# Nanobody edits against the small subunit of exodeoxyribonuclease 7

The nanobody covers a mostly helical surface on the small subunit of exodeoxyribonuclease 7 from Pseudomonadota. One target helix presents alanine, leucine and valine side chains bordered by acidic residues. A second helix adds polar and charged groups, and a loop lies along one edge of the site.

Target sequence: MSPSKAKTAPAQANLPDDQAPPASFEAAVAELEALVDVMDSQNMGLDQLLTDYKRGAFLVKYCRDRLNQVRQEVTEIELGLNKPVAEGEQ

Starting nanobody: EVQVVESGGGLVQPGGSLRLSCAASGFSLGGDDVILGWYRQAPGNQHERVAIIYSAGITNYPDSVKGRFTISRDNAKNTGYLQMNSLKSEDTAVYYCATTFRRPGEPARRYWGQGTQVTVSS

Predicted complex (target, then binder):
Amino acid sequence: MSPSKAKTAPAQANLPDDQAPPASFEAAVAELEALVDVMDSQNMGLDQLLTDYKRGAFLVKYCRDRLNQVRQEVTEIELGLNKPVAEGEQ
Amino acid sequence: EVQVVESGGGLVQPGGSLRLSCAASGFSLGGDDVILGWYRQAPGNQHERVAIIYSAGITNYPDSVKGRFTISRDNAKNTGYLQMNSLKSEDTAVYYCATTFRRPGEPARRYWGQGTQVTVSS
Repeated sequence: MSPSKAKTAPAQANLPDDQAPPASFEAAVAELEALVDVMDSQNMGLDQLLTDYKRGAFLVKYCRDRLNQVRQEVTEIELGLNKPVAEGEQ
Repeated sequence: EVQVVESGGGLVQPGGSLRLSCAASGFSLGGDDVILGWYRQAPGNQHERVAIIYSAGITNYPDSVKGRFTISRDNAKNTGYLQMNSLKSEDTAVYYCATTFRRPGEPARRYWGQGTQVTVSS
């Protein structure tokens, strides 16, 4: 990113339609709860509902992926606990 | 207490511009779960969402205002904005900001301001 373009960064209306990750698992869950309330509006157009659904789907996937990472880490810890003591160090 | 207050409405000619402000108090608008939206309601109609900004800064607009309206927020001033350009008579409405987030120990809630009138008339 060139320094000259950074001068116009305050106006971010033209960001791509990419999803941005939440700050944490807890933030993702909290945003999902907020988003459900936003989607509970009675007069939403189809495009608006789809946009909110896409954000929600991204957040759900983020949470699922984060939980899978934790499960993998727990599995690795459990495997380490079942190994003989310090076999590589003598 | 959680509160949002709109300002910046008024009378403007077609093709003109206005910038609405949404001053927040009692919470941080830059919070990790905070969603900010702008809504409008013309007499006899249900409210319509015209802009949303999700907590990570992603924005969206319906086709009726896309390219003309821009939502933003300034976390240092704890204030949200709606820049409205190329205004048309059909944009005449009361405009509300609303923020949605979860306080500890409570379900998520939407907090509305009192609204600000925008009138586009020649």

All structures and outcomes here are inferred by computation, not observed in experiments. Residues are numbered sequentially along each chain, without an antibody numbering scheme.

At the start, the binder's loops CDR1 and CDR3 lie against the target helix that carries Ala27 to Val38. CDR2 reaches across both helices and to the target loop at Asp18 to Ala20, while the binder's framework Arg49 meets target Gln48 and Asp52. Each mutant is made from the incumbent, the best design so far, and compared with it.

## R110L

Predicted affinity falls with R110L in CDR3. The binder's Arg110 forms a salt bridge with target Asp37 and hydrogen-bonds to the backbone of Asp37 and Val38, resting against both. Leucine can supply none of these polar interactions, which may be why the mutant has no reliable bound pose.

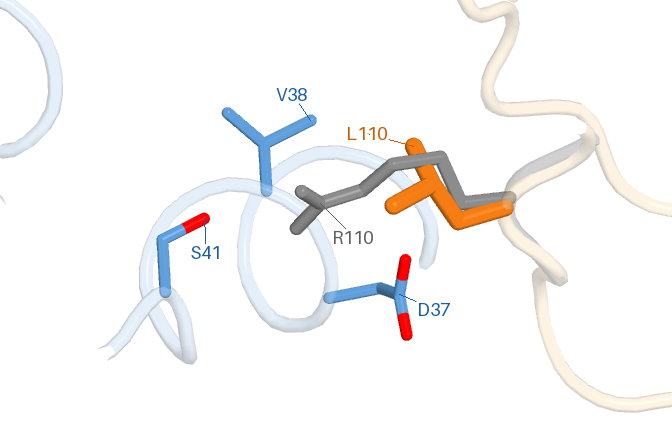
R110L is laid onto the earlier design's pose, with the old side chain gray, the new one orange, and target Asp37, Val38 and Ser41 blue. These views use one predicted model apiece and draw its polar contacts as dashes; the text follows the consensus of the predictions, so the two can differ.

## F101R

The CDR3 mutant F101R underperforms in silico. The binder's Phe101 only grazes target Ala34, yet the arginine version cannot be placed with confidence. So slight a contact does not explain the loss, although the ring may help support its own loop.

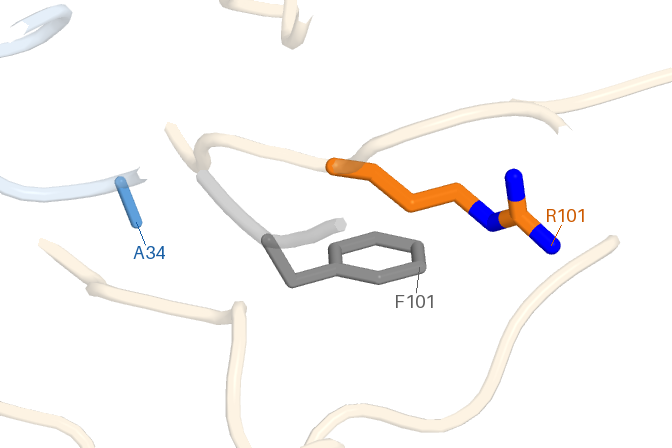
F101R is shown beside target Ala34.

## D33W

D33W in CDR1 is predicted to be tolerated, with essentially no change. The binder's Asp33 touches target Ala30, whereas tryptophan spreads over Ala27, Ala30 and Glu31. Binder Tyr54 also gains packing against target Asp52. The added contact brings no evident benefit, and the incumbent keeps aspartate.

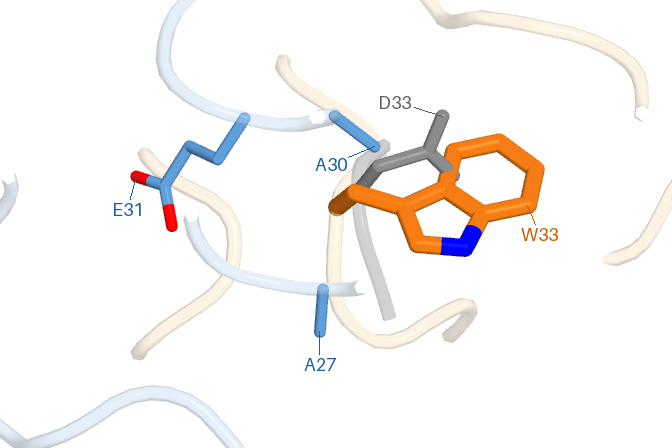
D33W appears with target Ala27, Ala30 and Glu31.

## Y54L and R110K

The modelled interface deteriorates when Y54L in CDR2 accompanies R110K in CDR3. The binder's Tyr54 lies against target Leu35 and Arg55 and hydrogen-bonds to Asp52. Leucine lacks both its ring and its hydroxyl, while lysine keeps the charge of Arg110 without its broad array of hydrogen-bond donors. No dependable pose emerges, and either edit could be responsible.

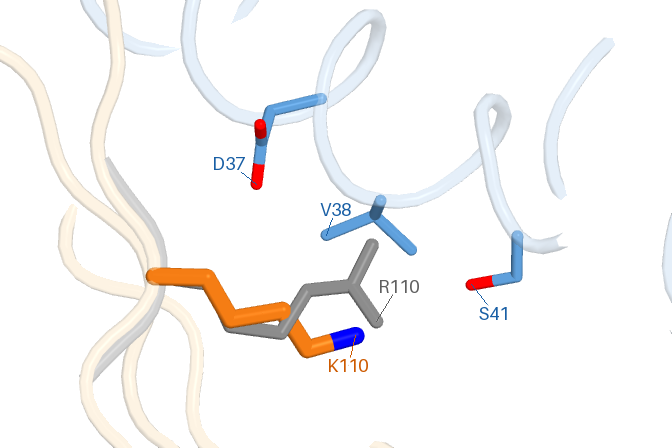
R110K is overlaid on the earlier pose near target Asp37, Val38 and Ser41.

## I52M and R110H

Together, I52M in CDR2 and R110H in CDR3 are predicted to be damaging. The binder's Ile52 makes only glancing contact with target Val38 and Asp52. Histidine, shorter than arginine and mostly neutral, is unlikely to preserve the salt bridge to target Asp37. The mutant's placement is uncertain, however, and the methionine may also contribute.

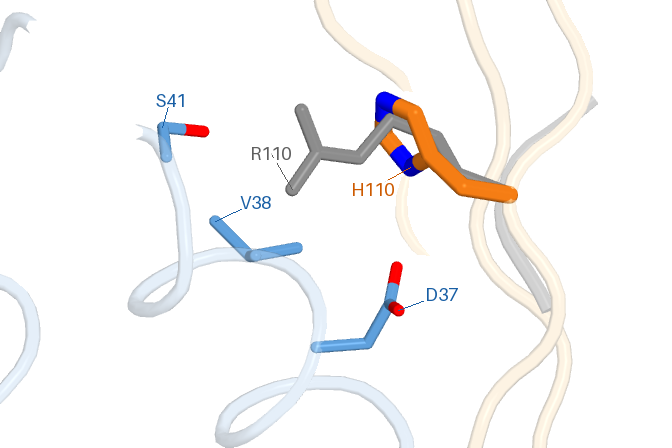
R110H is superimposed on the earlier pose with target Asp37, Val38 and Ser41.

## T100Y

With T100Y in CDR3, predicted affinity drops. The binder's compact Thr100 fits against target Ala34, Asp37 and Val38. A tyrosine ring probably needs more room than this helix face allows, consistent with the lack of a well-defined complex for the mutant.

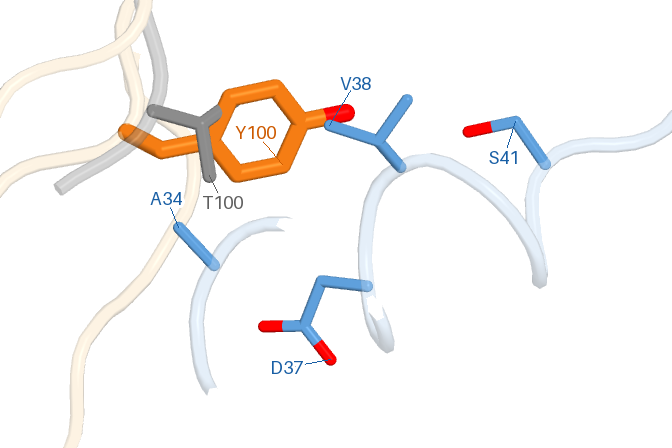
T100Y is drawn with target Ala34, Asp37, Val38 and Ser41.

## D32V and A56W

The mutant carrying D32V in CDR1 and A56W in CDR2 underperforms the incumbent in silico. Before the edits, binder Asp32 rests on target Ala27 and binder Ala56 on target Ala20. Afterwards there is no trustworthy pose. Tryptophan could crowd the target loop, but its effect cannot be separated from the valine's.

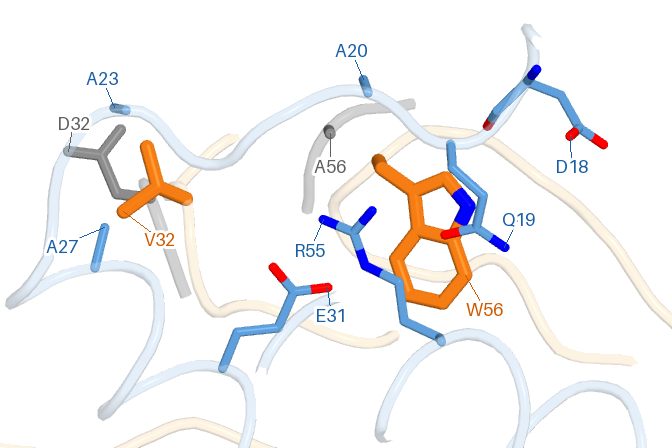
A56W and D32V are shown with target residues including Asp18, Gln19, Ala20 and Ala27.

## D32I and S55G

Predicted affinity rises with D32I in CDR1 and S55G in CDR2. Binder Ile32 contacts target Ala27, as the aspartate does, but offers that methyl group a nonpolar partner and removes a negative charge near an acidic helix. At binder position 55, serine's hydrogen bond to target Glu31 gives way to one from the glycine backbone, perhaps allowing a closer approach. Elsewhere, binder Arg110 loses its packing against target Asp37. Neither edit can be credited alone, and both pass into the new incumbent.

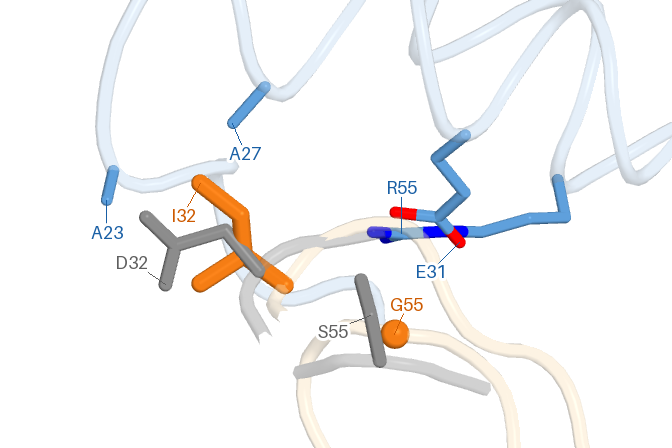
D32I and S55G appear alongside target Ala23, Ala27, Glu31 and Arg55.

## Y54G and R110K

Combining Y54G with R110K is predicted to be severely damaging. Glycine removes the entire binder side chain that meets target Leu35, Asp52 and Arg55. Lysine replaces an arginine whose polar contacts in this incumbent reach target Asp37, Val38 and Ser41. The mutant cannot be positioned reliably, and the loss may come from either site or both.

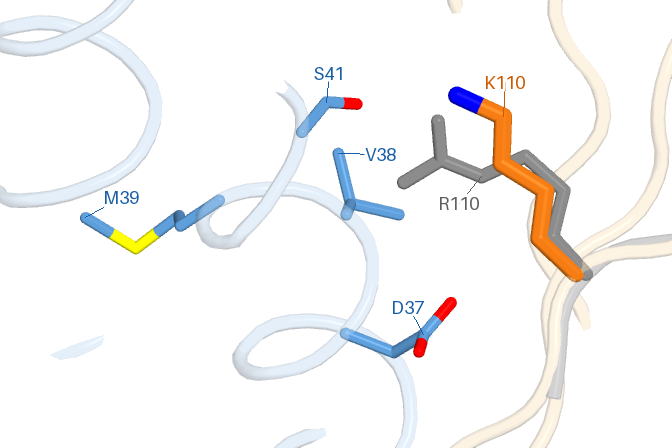
R110K is laid onto the earlier pose beside target Asp37, Val38, Met39 and Ser41.

## I58N

The modelled interface improves with I58N in CDR2. The binder's Ile58 leans on target Gln19 and Ala20. Asparagine keeps the Ala20 contact and hydrogen-bonds to the backbone of target Asp18, suggesting that a small amide suits the loop's exposed peptide groups. Meanwhile, binder Arg110 gains a hydrogen bond from its backbone to target Asp37, and binder Ala108 loses its packing on target Glu33. The edit is carried forward.

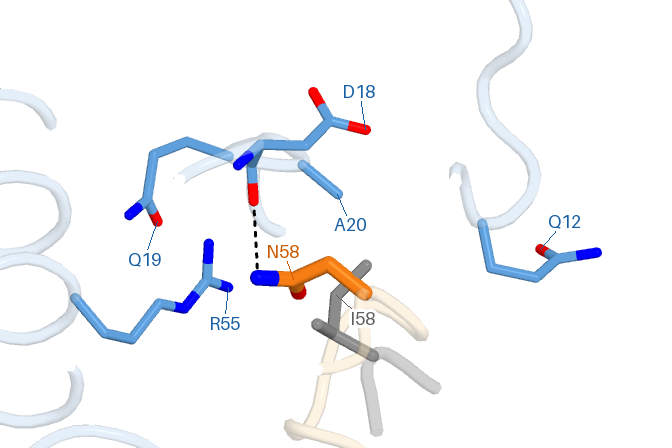
I58N is shown with target Gln12, Asp18, Gln19, Ala20 and Arg55.

## Y54W

Predicted affinity falls sharply with Y54W. Tryptophan remains aromatic, but it is bulkier than the binder tyrosine that fits against target Leu35 and Arg55, and it has no hydroxyl to offer Asp52. No convincing pose results, so the site seems to require more than just an aromatic ring.

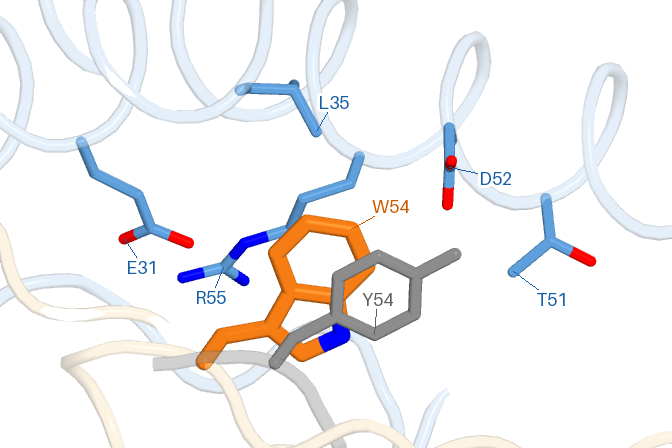
Y54W is drawn among target Glu31, Leu35, Thr51, Asp52 and Arg55.

## I35A

The CDR1 mutant I35A underperforms by a wide margin in silico. The binder's Ile35 sits centrally, against target Glu31, Ala34, Leu35 and Val38. Alanine probably leaves much of this largely hydrophobic patch uncovered, and the mutant's binding mode is unresolved.

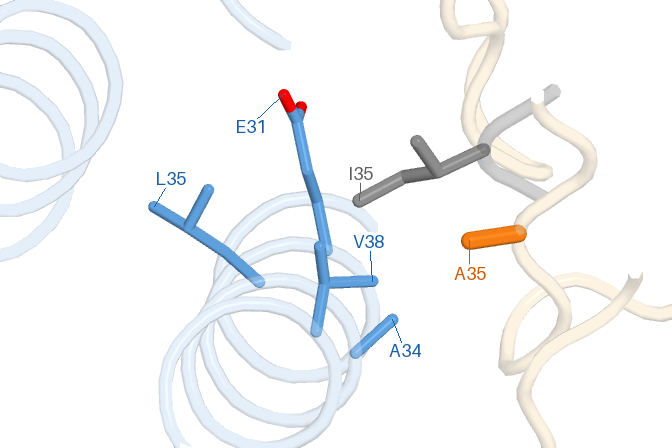
I35A appears with target Glu31, Ala34, Leu35 and Val38.

## N58F

N58F makes the modelled interface deteriorate markedly. The binder loses asparagine's hydrogen bond to the target Asp18 backbone and its packing on Ala20, leaving phenylalanine merely brushing Asp18. The large nonpolar ring apparently finds nowhere to settle along this loop.

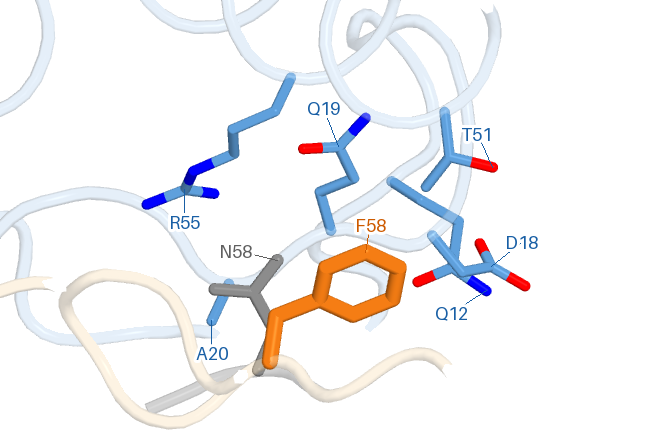
N58F is shown with target residues including Asp18, Gln19, Ala20 and Thr51.

## G57M and F101Y

A steep fall in predicted affinity follows G57M in CDR2 with F101Y in CDR3. Binder Gly57 has no persistent target contact, and binder Phe101 only skims target Ala34, yet the mutant lacks a credible pose. The contacts do not account for this, though either edit might alter a loop's shape.

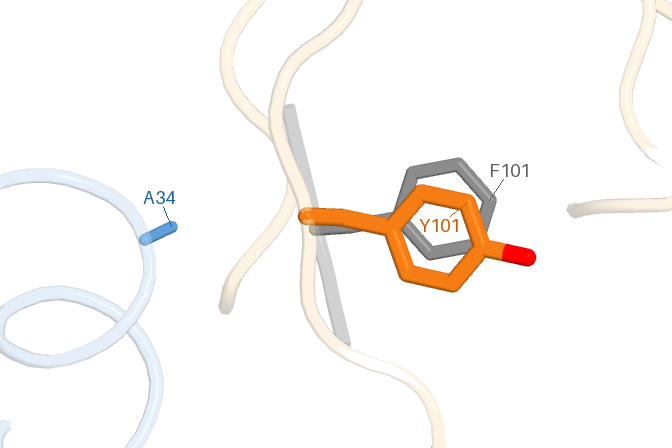
F101Y is overlaid on the earlier pose next to target Ala34.

## I35G

I35G is predicted to be highly damaging. Glycine strips away the binder side chain that covers target Glu31, Ala34, Leu35 and Val38, and it may also loosen CDR1. As with alanine, the complex is poorly defined, supporting the inference that this patch needs filling.

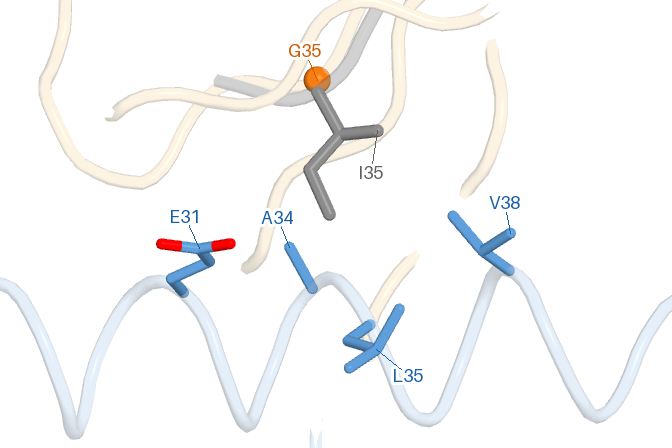
I35G is superimposed on the earlier pose with target Glu31, Ala34, Leu35 and Val38.

## I35Y and G57N

The pairing of I35Y and G57N greatly underperforms in silico. Tyrosine may be too large for the space binder Ile35 occupies beside target Ala34, Leu35 and Val38. Asparagine replaces a binder glycine that has no lasting target contact but could matter to the CDR2 turn. No reliable pose is available, and the two effects cannot be told apart.

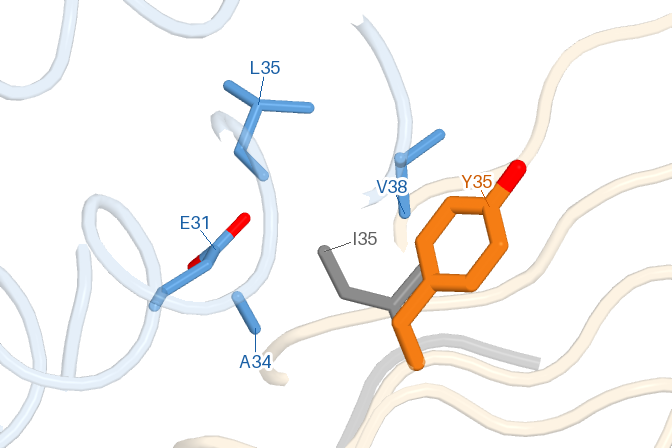
I35Y is laid onto the earlier pose near target Glu31, Ala34, Leu35 and Val38.

## N58D

With N58D, predicted affinity falls a long way. Aspartate is nearly the shape of the binder asparagine that meets target Ala20 and the Asp18 backbone, but its side chain cannot donate a hydrogen bond. It also brings negative charge close to target Asp18. Either difference could explain why the mutant has no secure placement.

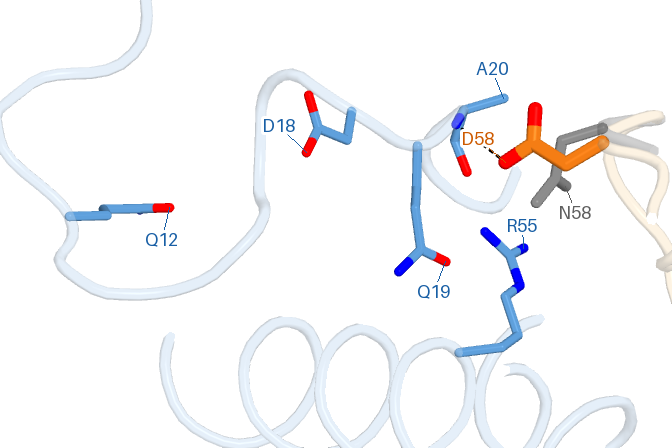
N58D is drawn with target Gln12, Asp18, Gln19, Ala20 and Arg55.

## D33G

The CDR1 mutant D33G outperforms the incumbent in silico. Binder Asp33 rests against target Ala30, while glycine makes only faint contact with Ala27, Ala30, Glu31 and Ala34, so direct contacts do not explain the gain. Charge removal alone seems insufficient, since tryptophan also removes it without benefit, albeit in an earlier incumbent. Glycine's small size or backbone freedom may let the loop sit more comfortably. The edit is kept.

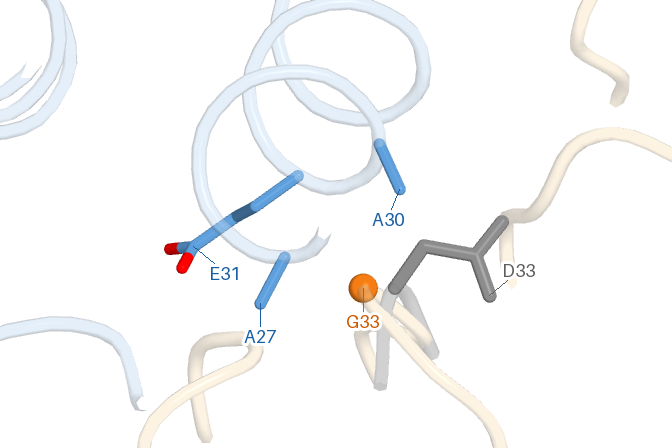
D33G appears beside target Ala27, Ala30 and Glu31.

## G33S

The modelled interface deteriorates with G33S. In place of glycine's light touch, binder Ser33 hydrogen-bonds to the backbone of target Ala27 and Glu31 and presses against Ala30 and Glu31. These additions may not repay the cost of burying a hydroxyl or restricting the loop. The incumbent retains glycine.

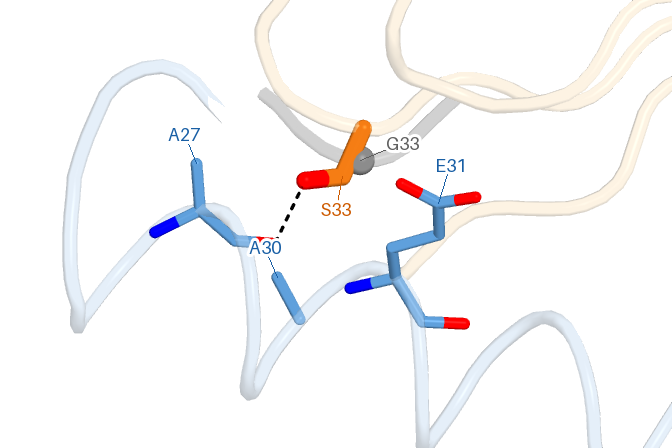
G33S is shown with target Ala27, Ala30 and Glu31.

## The design carrying D32I, D33G, S55G and I58N

The best design overall combines D32I, D33G, S55G and I58N. It far outperforms the starting nanobody in silico, and its interface is predicted with confidence.

Final sequence: EVQVVESGGGLVQPGGSLRLSCAASGFSLGGIGVILGWYRQAPGNQHERVAIIYGAGNTNYPDSVKGRFTISRDNAKNTGYLQMNSLKSEDTAVYYCATTFRRPGEPARRYWGQGTQVTVSS

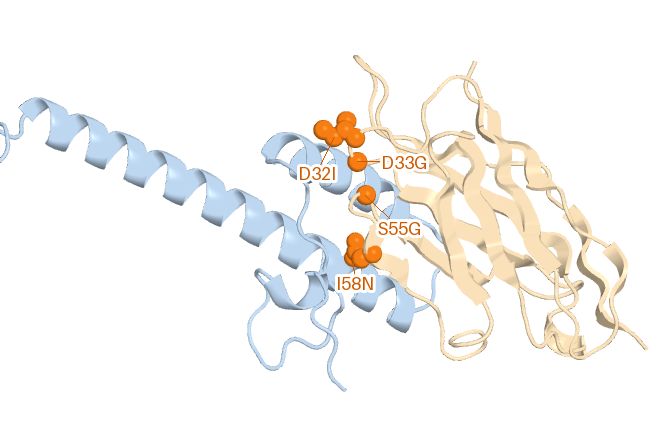
The whole final complex shows the target in pale blue and the binder in pale orange, with orange spheres marking D32I, D33G, S55G and I58N.

## What this target wants from a binder

At the centre, the predictions favor side chains of closely matched size. Binder Ile35 provides a branched hydrophobic group over target Ala34, Leu35 and Val38, and shrinking it is very costly. Binder Tyr54 combines ring packing with a hydrogen bond to target Asp52, and tryptophan is a poor substitute. Binder position 100 prefers compact threonine to tyrosine.

Around this centre, they favor hydrogen-bond donors and positive charge. Binder Arg110 engages the backbone of target Asp37 and Val38, and every mutant replacing it loses predicted affinity, although only leucine is tested alone. Binder Arg49 and Arg102 form salt bridges with target Asp52 and Glu33 respectively, but no edit probes them. Binder position 58 does best with neutral, polar asparagine and very poorly with phenylalanine or aspartate. The final model retains its contact with target Ala20 but not the Asp18 hydrogen bond, so that bond remains a tentative explanation.

Near target Ala27 to Glu31, the predictions favor glycine at binder position 33, even over residues that make more contact, along with binder Ile32 and Gly55, which are supported only as a pair. They also argue for leaving binder Phe101 and, less certainly, Gly57 alone despite their minimal contact. The changes they most clearly disfavor are trimming the central isoleucine, adding bulk at binder positions 54, 58 or 100, and placing an acid beside target Asp18.